# Editing a minibinder against an adhesin domain-containing protein

The target is an adhesin domain-containing protein from Vulcanimicrobiota bacterium.

Target sequence: MRNVNVNVMIDRHRFSKNARIHGQMDGKPMDLTVRKGPQEGDAYITGEYDRGITTLRINSGIAEHGHAVFGRLGGVQVKGQWDTVNEEGDTSFKLNKASFDVDRQPEGVTASKGTLVRGDSRLTNAEGDEELVLLSDGQRISMSVDRKDSGDIEIRGKSGAGPFRLKMQARGLDNDLRVTGDLPEELSLMPLMWELYGDDSLRPPAQPFDMGTAATLGAFWQNQIR

Starting binder: HSRVIKLLQGMIDVLEEYDEDPGMTIEEAVEKMIELLKENGFDPEDFKEDLERMKEMAKKGPEDLHKAFFDFLQRVVEIYERQQQ

Backbone model:
């Protein structure tokens, strides 16, 4: 387990519905374009992550219900789906032979459980601040999320590699994010999951995730492509 | 991988243009994709069936077209990775 340096921008384009996550993750290029489709939750993701090609489609028009997920992330073939399974916004993901379920509980608690991963996220106030405890492949990660009135998000946490800190600084009329600091390598996909499923992305799903749940989903994805 | 990533992004741009411009035919979109393949070092003959399938599926509707298009993108990546071996 390592904490890795993060220096990426999330550039958002209101008119084209595109976002681009680009910069350096662990000293390697991360350059992913997220193009939102016509239906809520649809997306094409293309580019490079972890020195591998990404071309990934999330599409509601193919699935009987929910969204089909198909393509490559970081050079690794994935096939699956995700679906909102009830009115509370509980969510089921399947990728290849692995699963990941999000259970929204009372009092701002969200429990996530999947193959090699488990996360418990709790809102600590009405401003959307959070605390997360996450297990990924036997490794414990804890973090707090502090959401500022400016739109900035500060993350402070601890892993087996020691403390880590990440800032997501909001900028401009399109709400771009400058993401700098460090994270456990297991959470390297958190910026992508935040753009796909977070509440401040372009066209979020009807039941968006909090940051802790997005981070846990990122760890789930990372486990599937390693 | 900048060459293949540029190609993939360009081809998605063409599909979006086709979806938004009622005056653009599927034949015009496919021709733009052929140009992108050539510009990025790929032989369009390797994708002849994929390109023809997109023309056929466009007649059925946008969902059928998009499925064929994404299958084509996957084959572009597969051929690129084979060339890197």

All structures and outcomes here are computed predictions, and none has been measured in a laboratory.

## 1. p.Gln9Asn

Problem: What happens when p.Gln9Asn shortens an amide side chain in helix 1 of the starting binder?

Solution: The variant is predicted to bind far better and becomes the running best. Gln9 hydrogen-bonds to target Thr33, whereas Asn9 bonds to target Thr46 and Arg35, also engaging the arginine through its own backbone. Binder His1 gains contact with target Glu48. The shorter amide seems better placed among these polar groups.

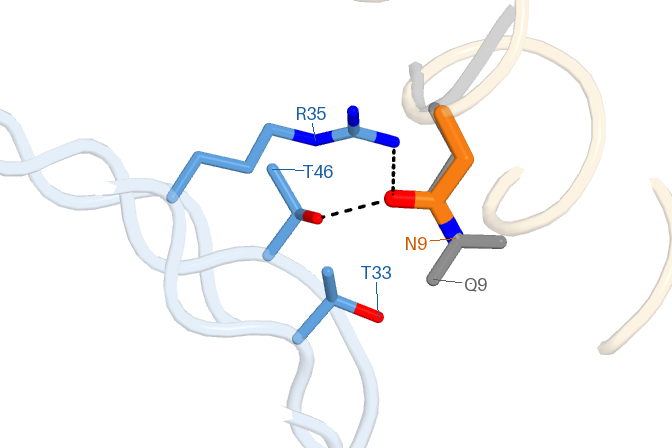
The p.Gln9Asn edit, with the old side chain gray, the new one orange, and target Thr33, Arg35 and Thr46 blue. In every panel, a dashed line is a polar contact in that particular model; the text follows the consensus of the predictions, so the two can differ.

## 2. p.Glu63Asp

Problem: How does shortening an acid in binder helix 4, with p.Glu63Asp, play out?

Solution: It ranks worse than the running best. Glu63 rests against target Gly61, while Asp63 only grazes that residue and neighboring Ile62. The charge is unchanged, so lost reach is the likely cause.

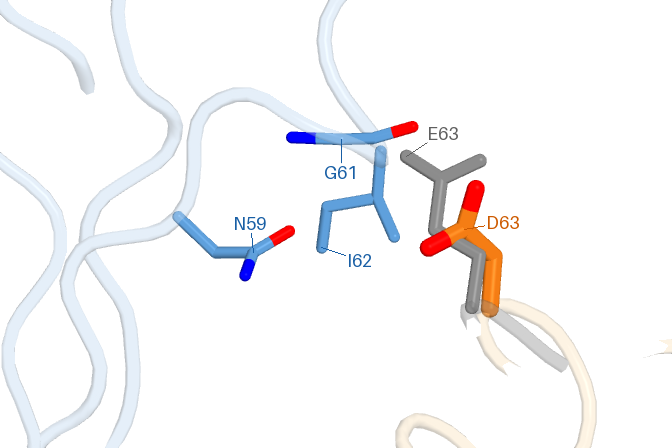
The p.Glu63Asp edit beside target Asn59, Gly61 and Ile62.

## 3. p.Glu63Leu

Problem: What if p.Glu63Leu makes this position hydrophobic?

Solution: The modelled interaction gets much weaker, and Glu63 stays. Leucine hardly reaches target Gly61. It lacks both the length and the charge of glutamate, which may be why it costs more than aspartate.

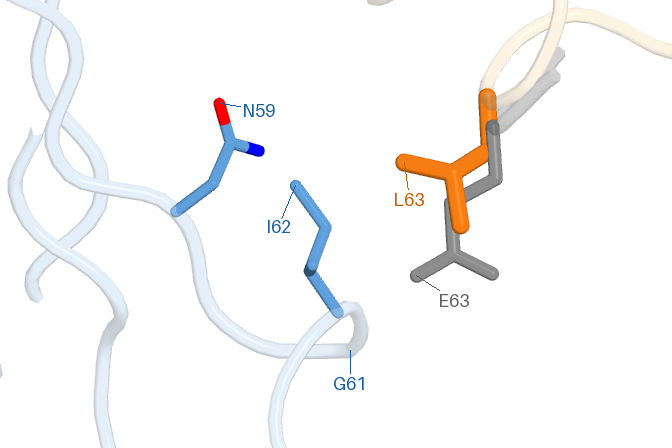
Target Asn59, Gly61 and Ile62 around p.Glu63Leu.

## 4. p.Ile5His

Problem: What follows when p.Ile5His puts a polar ring in binder helix 1?

Solution: By the model, this variant is far less likely to bind. Ile5 lies against target Gly47 and Glu48 and is retained. The histidine variant cannot be placed reliably on the target, so there are no new contacts to explain the drop.

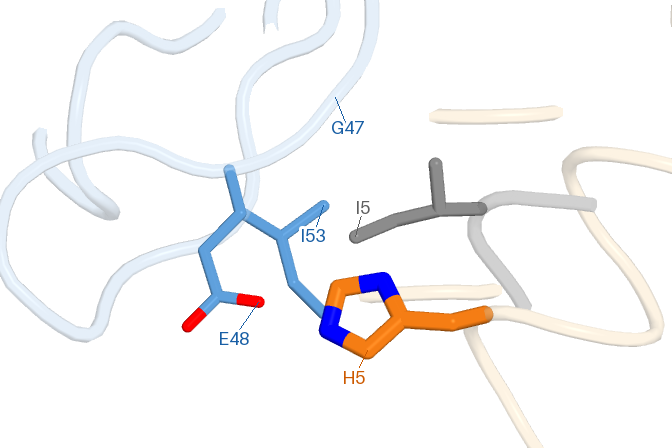
The p.Ile5His edit with target Gly47, Glu48 and Ile53.

## 5. p.Gln74Glu

Problem: How does binder helix 4 respond to a negative charge from p.Gln74Glu?

Solution: The edit is expected to reduce affinity. Gln74 hydrogen-bonds to the backbone of target Thr55. Glu74 trades this for a salt bridge with target Arg72 and a hydrogen bond to target Gln77, while binder Phe70 loses contact with target Leu56 and Gly71. The new polar contacts apparently do not repay these losses.

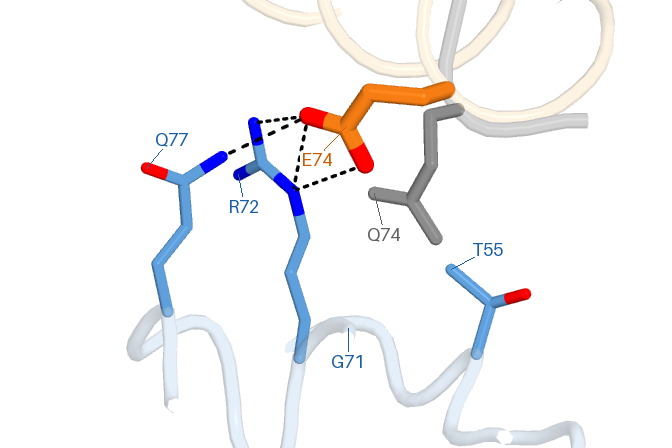
The p.Gln74Glu edit near target Thr55, Gly71, Arg72 and Gln77.

## 6. p.Gln74Leu

Problem: What does a nonpolar side chain, from p.Gln74Leu, do in the same place?

Solution: This variant ranks better, and the edit is carried forward. Leu74 gives up the hydrogen bond but nestles against target Thr55, Phe70, Gly71 and Arg72. Covering the nonpolar parts of these residues probably outweighs that loss and others: binder Asn9 loses its side-chain bond to target Arg35, and binder Ile12 leaves target Thr46.

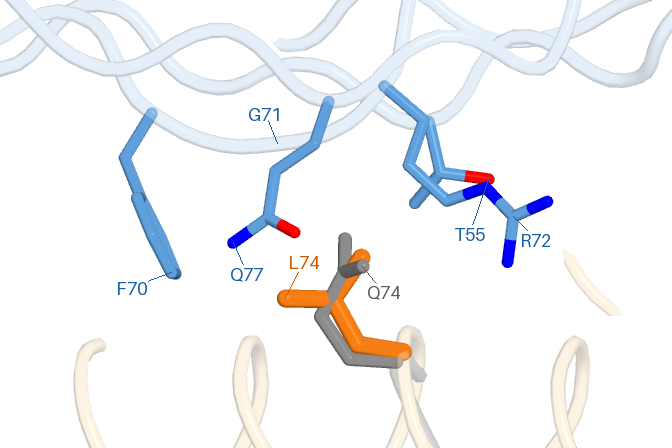
Target Thr55, Phe70, Gly71, Arg72 and Gln77 around p.Gln74Leu.

## 7. p.Tyr80Phe

Problem: What is the effect of removing a hydroxyl from binder helix 4 with p.Tyr80Phe?

Solution: The variant is predicted to bind worse, so Tyr80 remains. Both rings lean on target Ile53, and the contacts do not explain the difference.

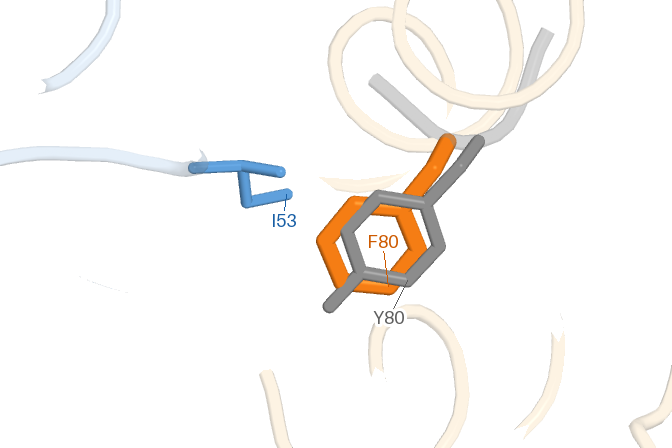
The p.Tyr80Phe edit next to target Ile53.

## 8. p.His66Gly

Problem: What happens when p.His66Gly removes a side chain from binder helix 4?

Solution: The design ranks far worse. The hydrogen bond from His66 to target Tyr44 disappears, and Gly66 instead bonds through its backbone to target Arg57. That seems a poor exchange, and flexible glycine may also loosen the helix.

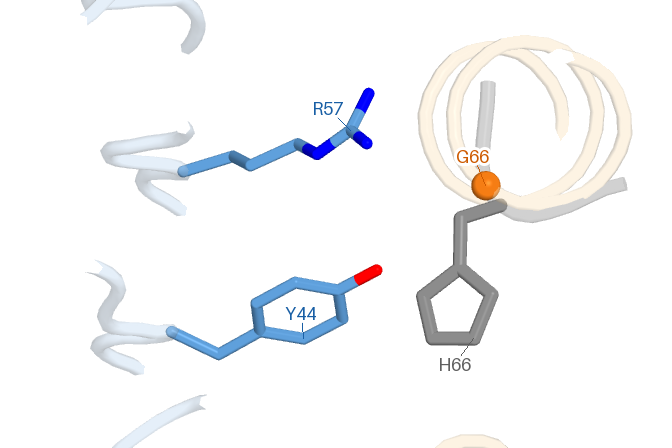
The p.His66Gly edit with target Tyr44 and Arg57.

## 9. p.His1Arg

Problem: How does p.His1Arg fare in the loop at the binder's N-terminus?

Solution: The modelled interaction gets weaker. His1 touches target Glu48 and Ile53, while Arg1 forms a salt bridge with the former and leaves the latter. An ion pair at a chain end may be too exposed to make up for that packing.

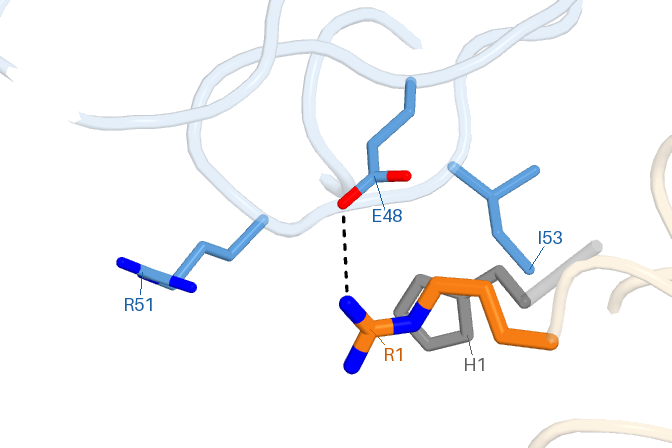
Target Glu48, Arg51 and Ile53 around p.His1Arg.

## 10. p.Glu16Asp

Problem: What comes of p.Glu16Asp, which shortens an acid in binder helix 1?

Solution: It is expected to reduce affinity sharply. Both acids form a salt bridge with target Arg35, but in this variant binder Glu63 loses the salt bridge it now makes with target Arg57, and binder Leu74 parts from target Thr55. Keeping the bridge with a shorter side chain may pull the binder out of position.

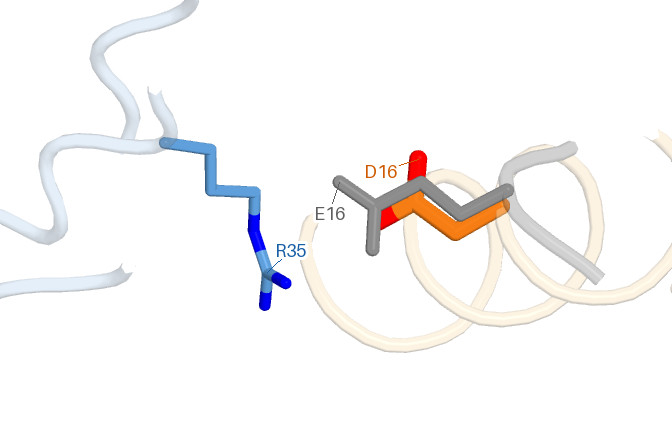
The p.Glu16Asp edit beside target Arg35.

## 11. p.Glu16Lys

Problem: What if p.Glu16Lys reverses the charge there?

Solution: The variant ranks worse than the running best. Lys16 loses the bridge to target Arg35 and only brushes target Ser16 and Asn18. Binder Asn9 gains packing on that arginine, but binder Glu63 comes near the like charge of target Asp42. The electrostatic changes probably dominate.

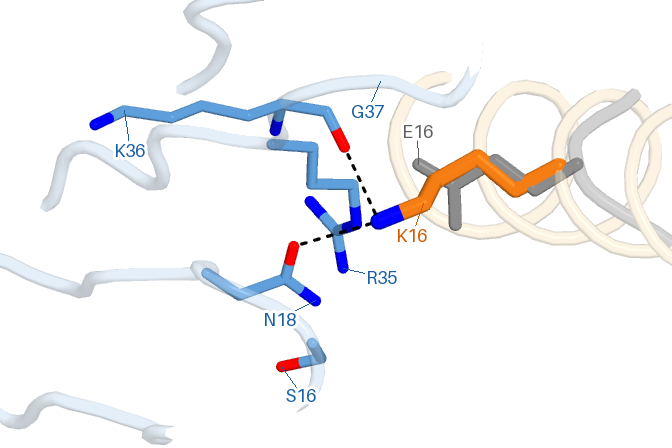
The p.Glu16Lys edit with target Ser16, Asn18, Arg35, Lys36 and Gly37.

## 12. p.His1Tyr

Problem: How does a larger ring, from p.His1Tyr, suit the binder's N-terminus?

Solution: By the model, it makes binding less likely, and His1 stays. Tyr1 keeps the contacts with target Glu48 and Ile53, adds target Arg51 and Gly52, and hydrogen-bonds to that arginine's backbone. This broader footprint does not account for the result.

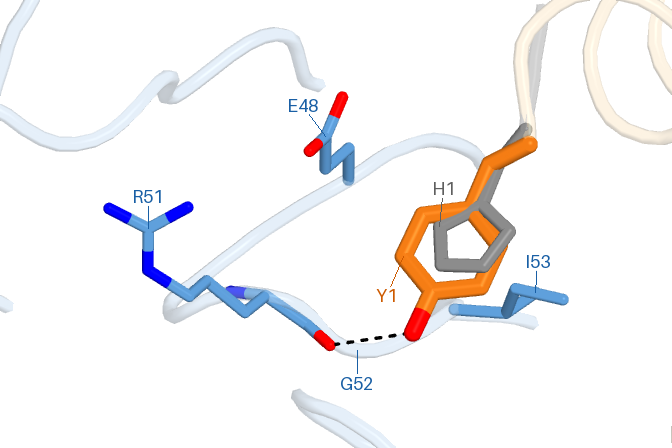
Target Glu48, Arg51, Gly52 and Ile53 around p.His1Tyr.

## 13. p.Glu16Gln

Problem: What happens when p.Glu16Gln keeps the side chain's length but makes it neutral?

Solution: The variant is predicted to bind worse. Gln16 merely skims target Asn18, Arg35 and Lys36, and the salt bridge is gone, although binder Asn9 gains a hydrogen bond and packing with that arginine. Together, the edits at position 16 suggest that both charge and length matter.

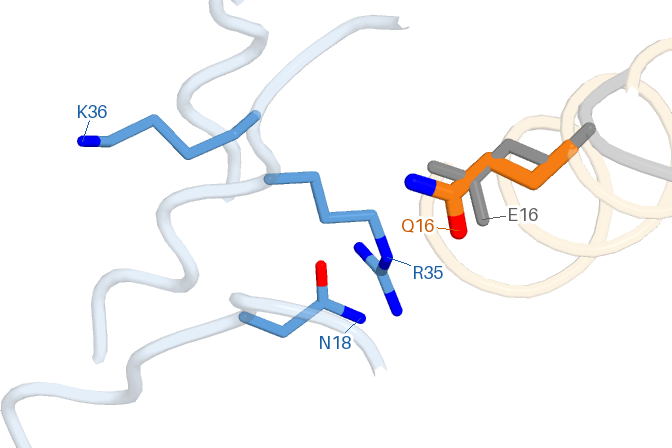
The p.Glu16Gln edit near target Asn18, Arg35 and Lys36.

## 14. p.His66Pro

Problem: What does p.His66Pro do in binder helix 4?

Solution: The modelled interaction gets much weaker. Pro66 loses the hydrogen bond to target Tyr44 and has only faint contact with it and target Arg57, while binder Leu74 slips off target Thr55. Like glycine, proline both removes the bond and tends to disturb helices, so either effect could be responsible.

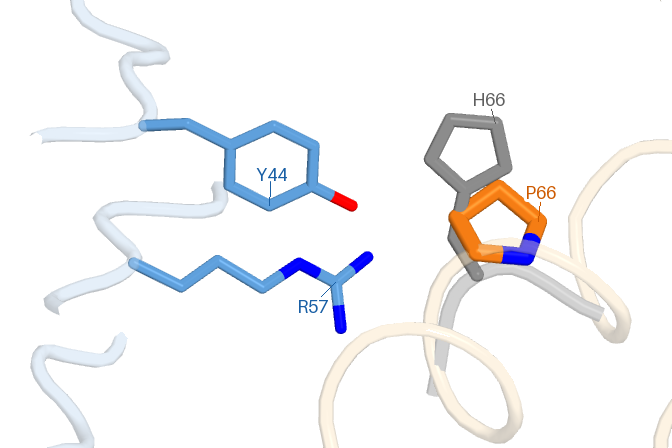
Target Tyr44 and Arg57 beside p.His66Pro.

## 15. p.Phe70His

Problem: How does a smaller, polar ring fare in binder helix 4, with p.Phe70His?

Solution: The edit is expected to enhance affinity and joins the running best. Binder Phe70 lies across target Tyr44, Thr55, Leu56, Arg57, Phe70 and Gly71. His70 still packs against target Tyr44, Leu56 and Arg57, and hydrogen-bonds to both the backbone and side chain of target Thr55. Satisfying these polar groups plausibly outweighs the reduced packing.

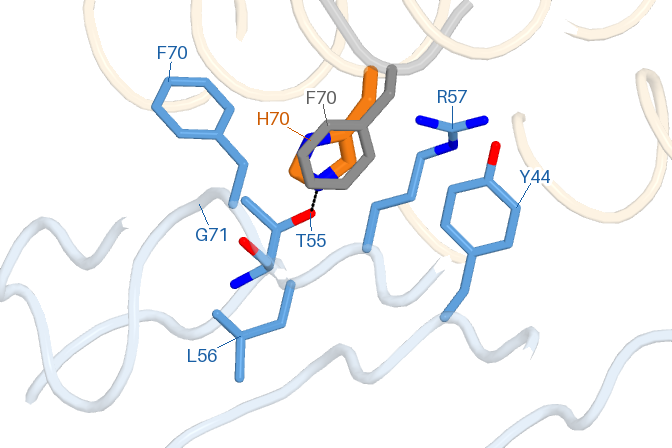
The binder's p.Phe70His edit with target Tyr44, Thr55, Leu56, Arg57, Phe70 and Gly71.

## 16. p.Leu15Phe

Problem: What results when p.Leu15Phe adds bulk to binder helix 1?

Solution: The variant ranks worse and is dropped. Neither side chain does more than graze target Tyr44, and binder His70 gains contact with target Phe70. These contacts leave the decline unexplained.

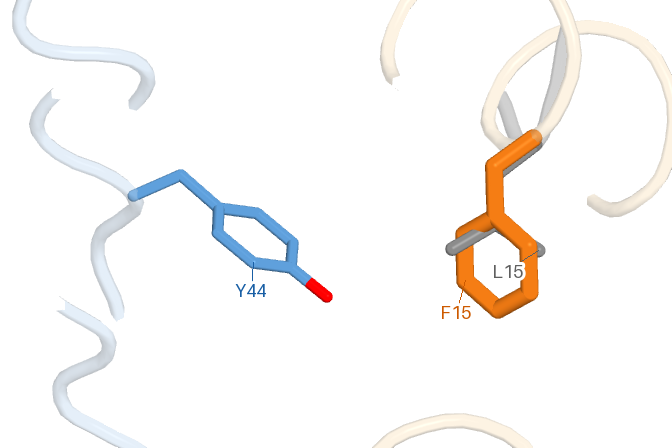
The p.Leu15Phe edit near target Tyr44.

## 17. p.Glu81Asp

Problem: What does shortening another acid in binder helix 4, with p.Glu81Asp, do?

Solution: It ranks about the same, and the running best keeps Glu81. Either acid forms a salt bridge with target Arg72, whose long, flexible side chain may absorb the difference.

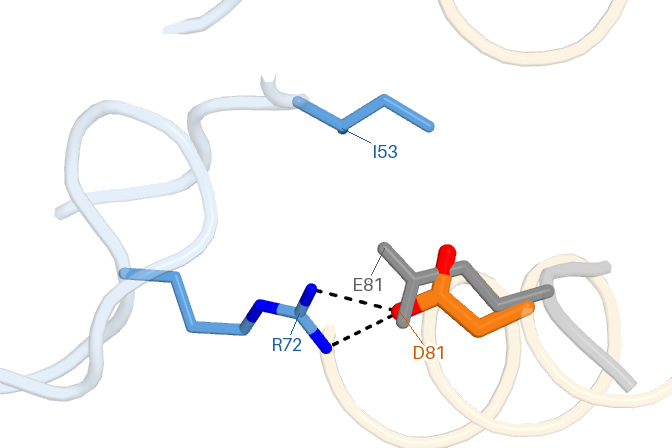
The p.Glu81Asp edit with target Ile53 and Arg72.

## What this target wants from a binder

The best design overall is p.Gln9Asn/p.Phe70His/p.Gln74Leu. It is predicted to bind far better than the starting binder, and its interface is modelled with confidence.

Final binder: HSRVIKLLNGMIDVLEEYDEDPGMTIEEAVEKMIELLKENGFDPEDFKEDLERMKEMAKKGPEDLHKAFHDFLLRVVEIYERQQQ

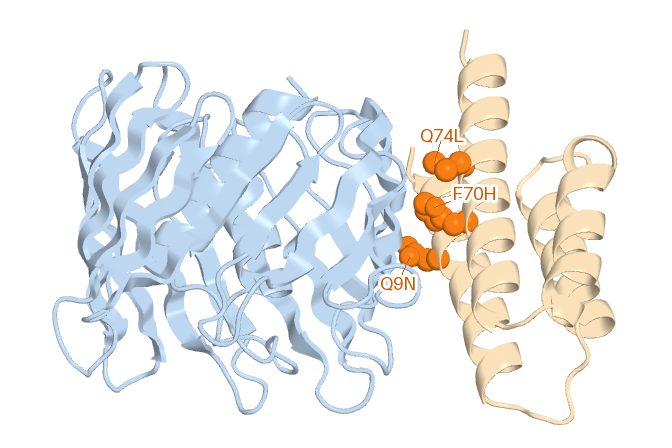
The final complex, with the target pale blue, the binder pale orange and the side chains changed by p.Gln9Asn/p.Phe70His/p.Gln74Leu as orange spheres.

In binder helix 1, the predictions favor a short amide at position 9, bonding to target Thr46, and a full-length glutamate at 16, pairing with target Arg35. They also prefer isoleucine to histidine at 5, against target Gly47 and Glu48. Binder Ile12 and Asp13 contact target Arg35 too, though no variant tests them.

In helix 4, they favor glutamate at 63, reaching target Arg57 and Asn59 in the final design, and histidines at 66 and 70, hydrogen-bonding to target Tyr44 and Thr55 respectively. Position 74 does best with nonpolar leucine against target Thr55 and Phe70 through Arg72, while either acid serves at 81. Binder His1, Val4, Val77 and Tyr80 gather around target Ile53, and His1 and Tyr80 rank above the replacements tried.

The predictions argue against shortening or neutralizing the acids at binder positions 16 and 63, reversing the charge at 16, placing glycine or proline at 66, and using phenylalanine at 15. They also caution against judging an edit by its new contacts alone: the salt bridges from binder Arg1 and Glu74 each come with lost packing and a weaker modelled interaction.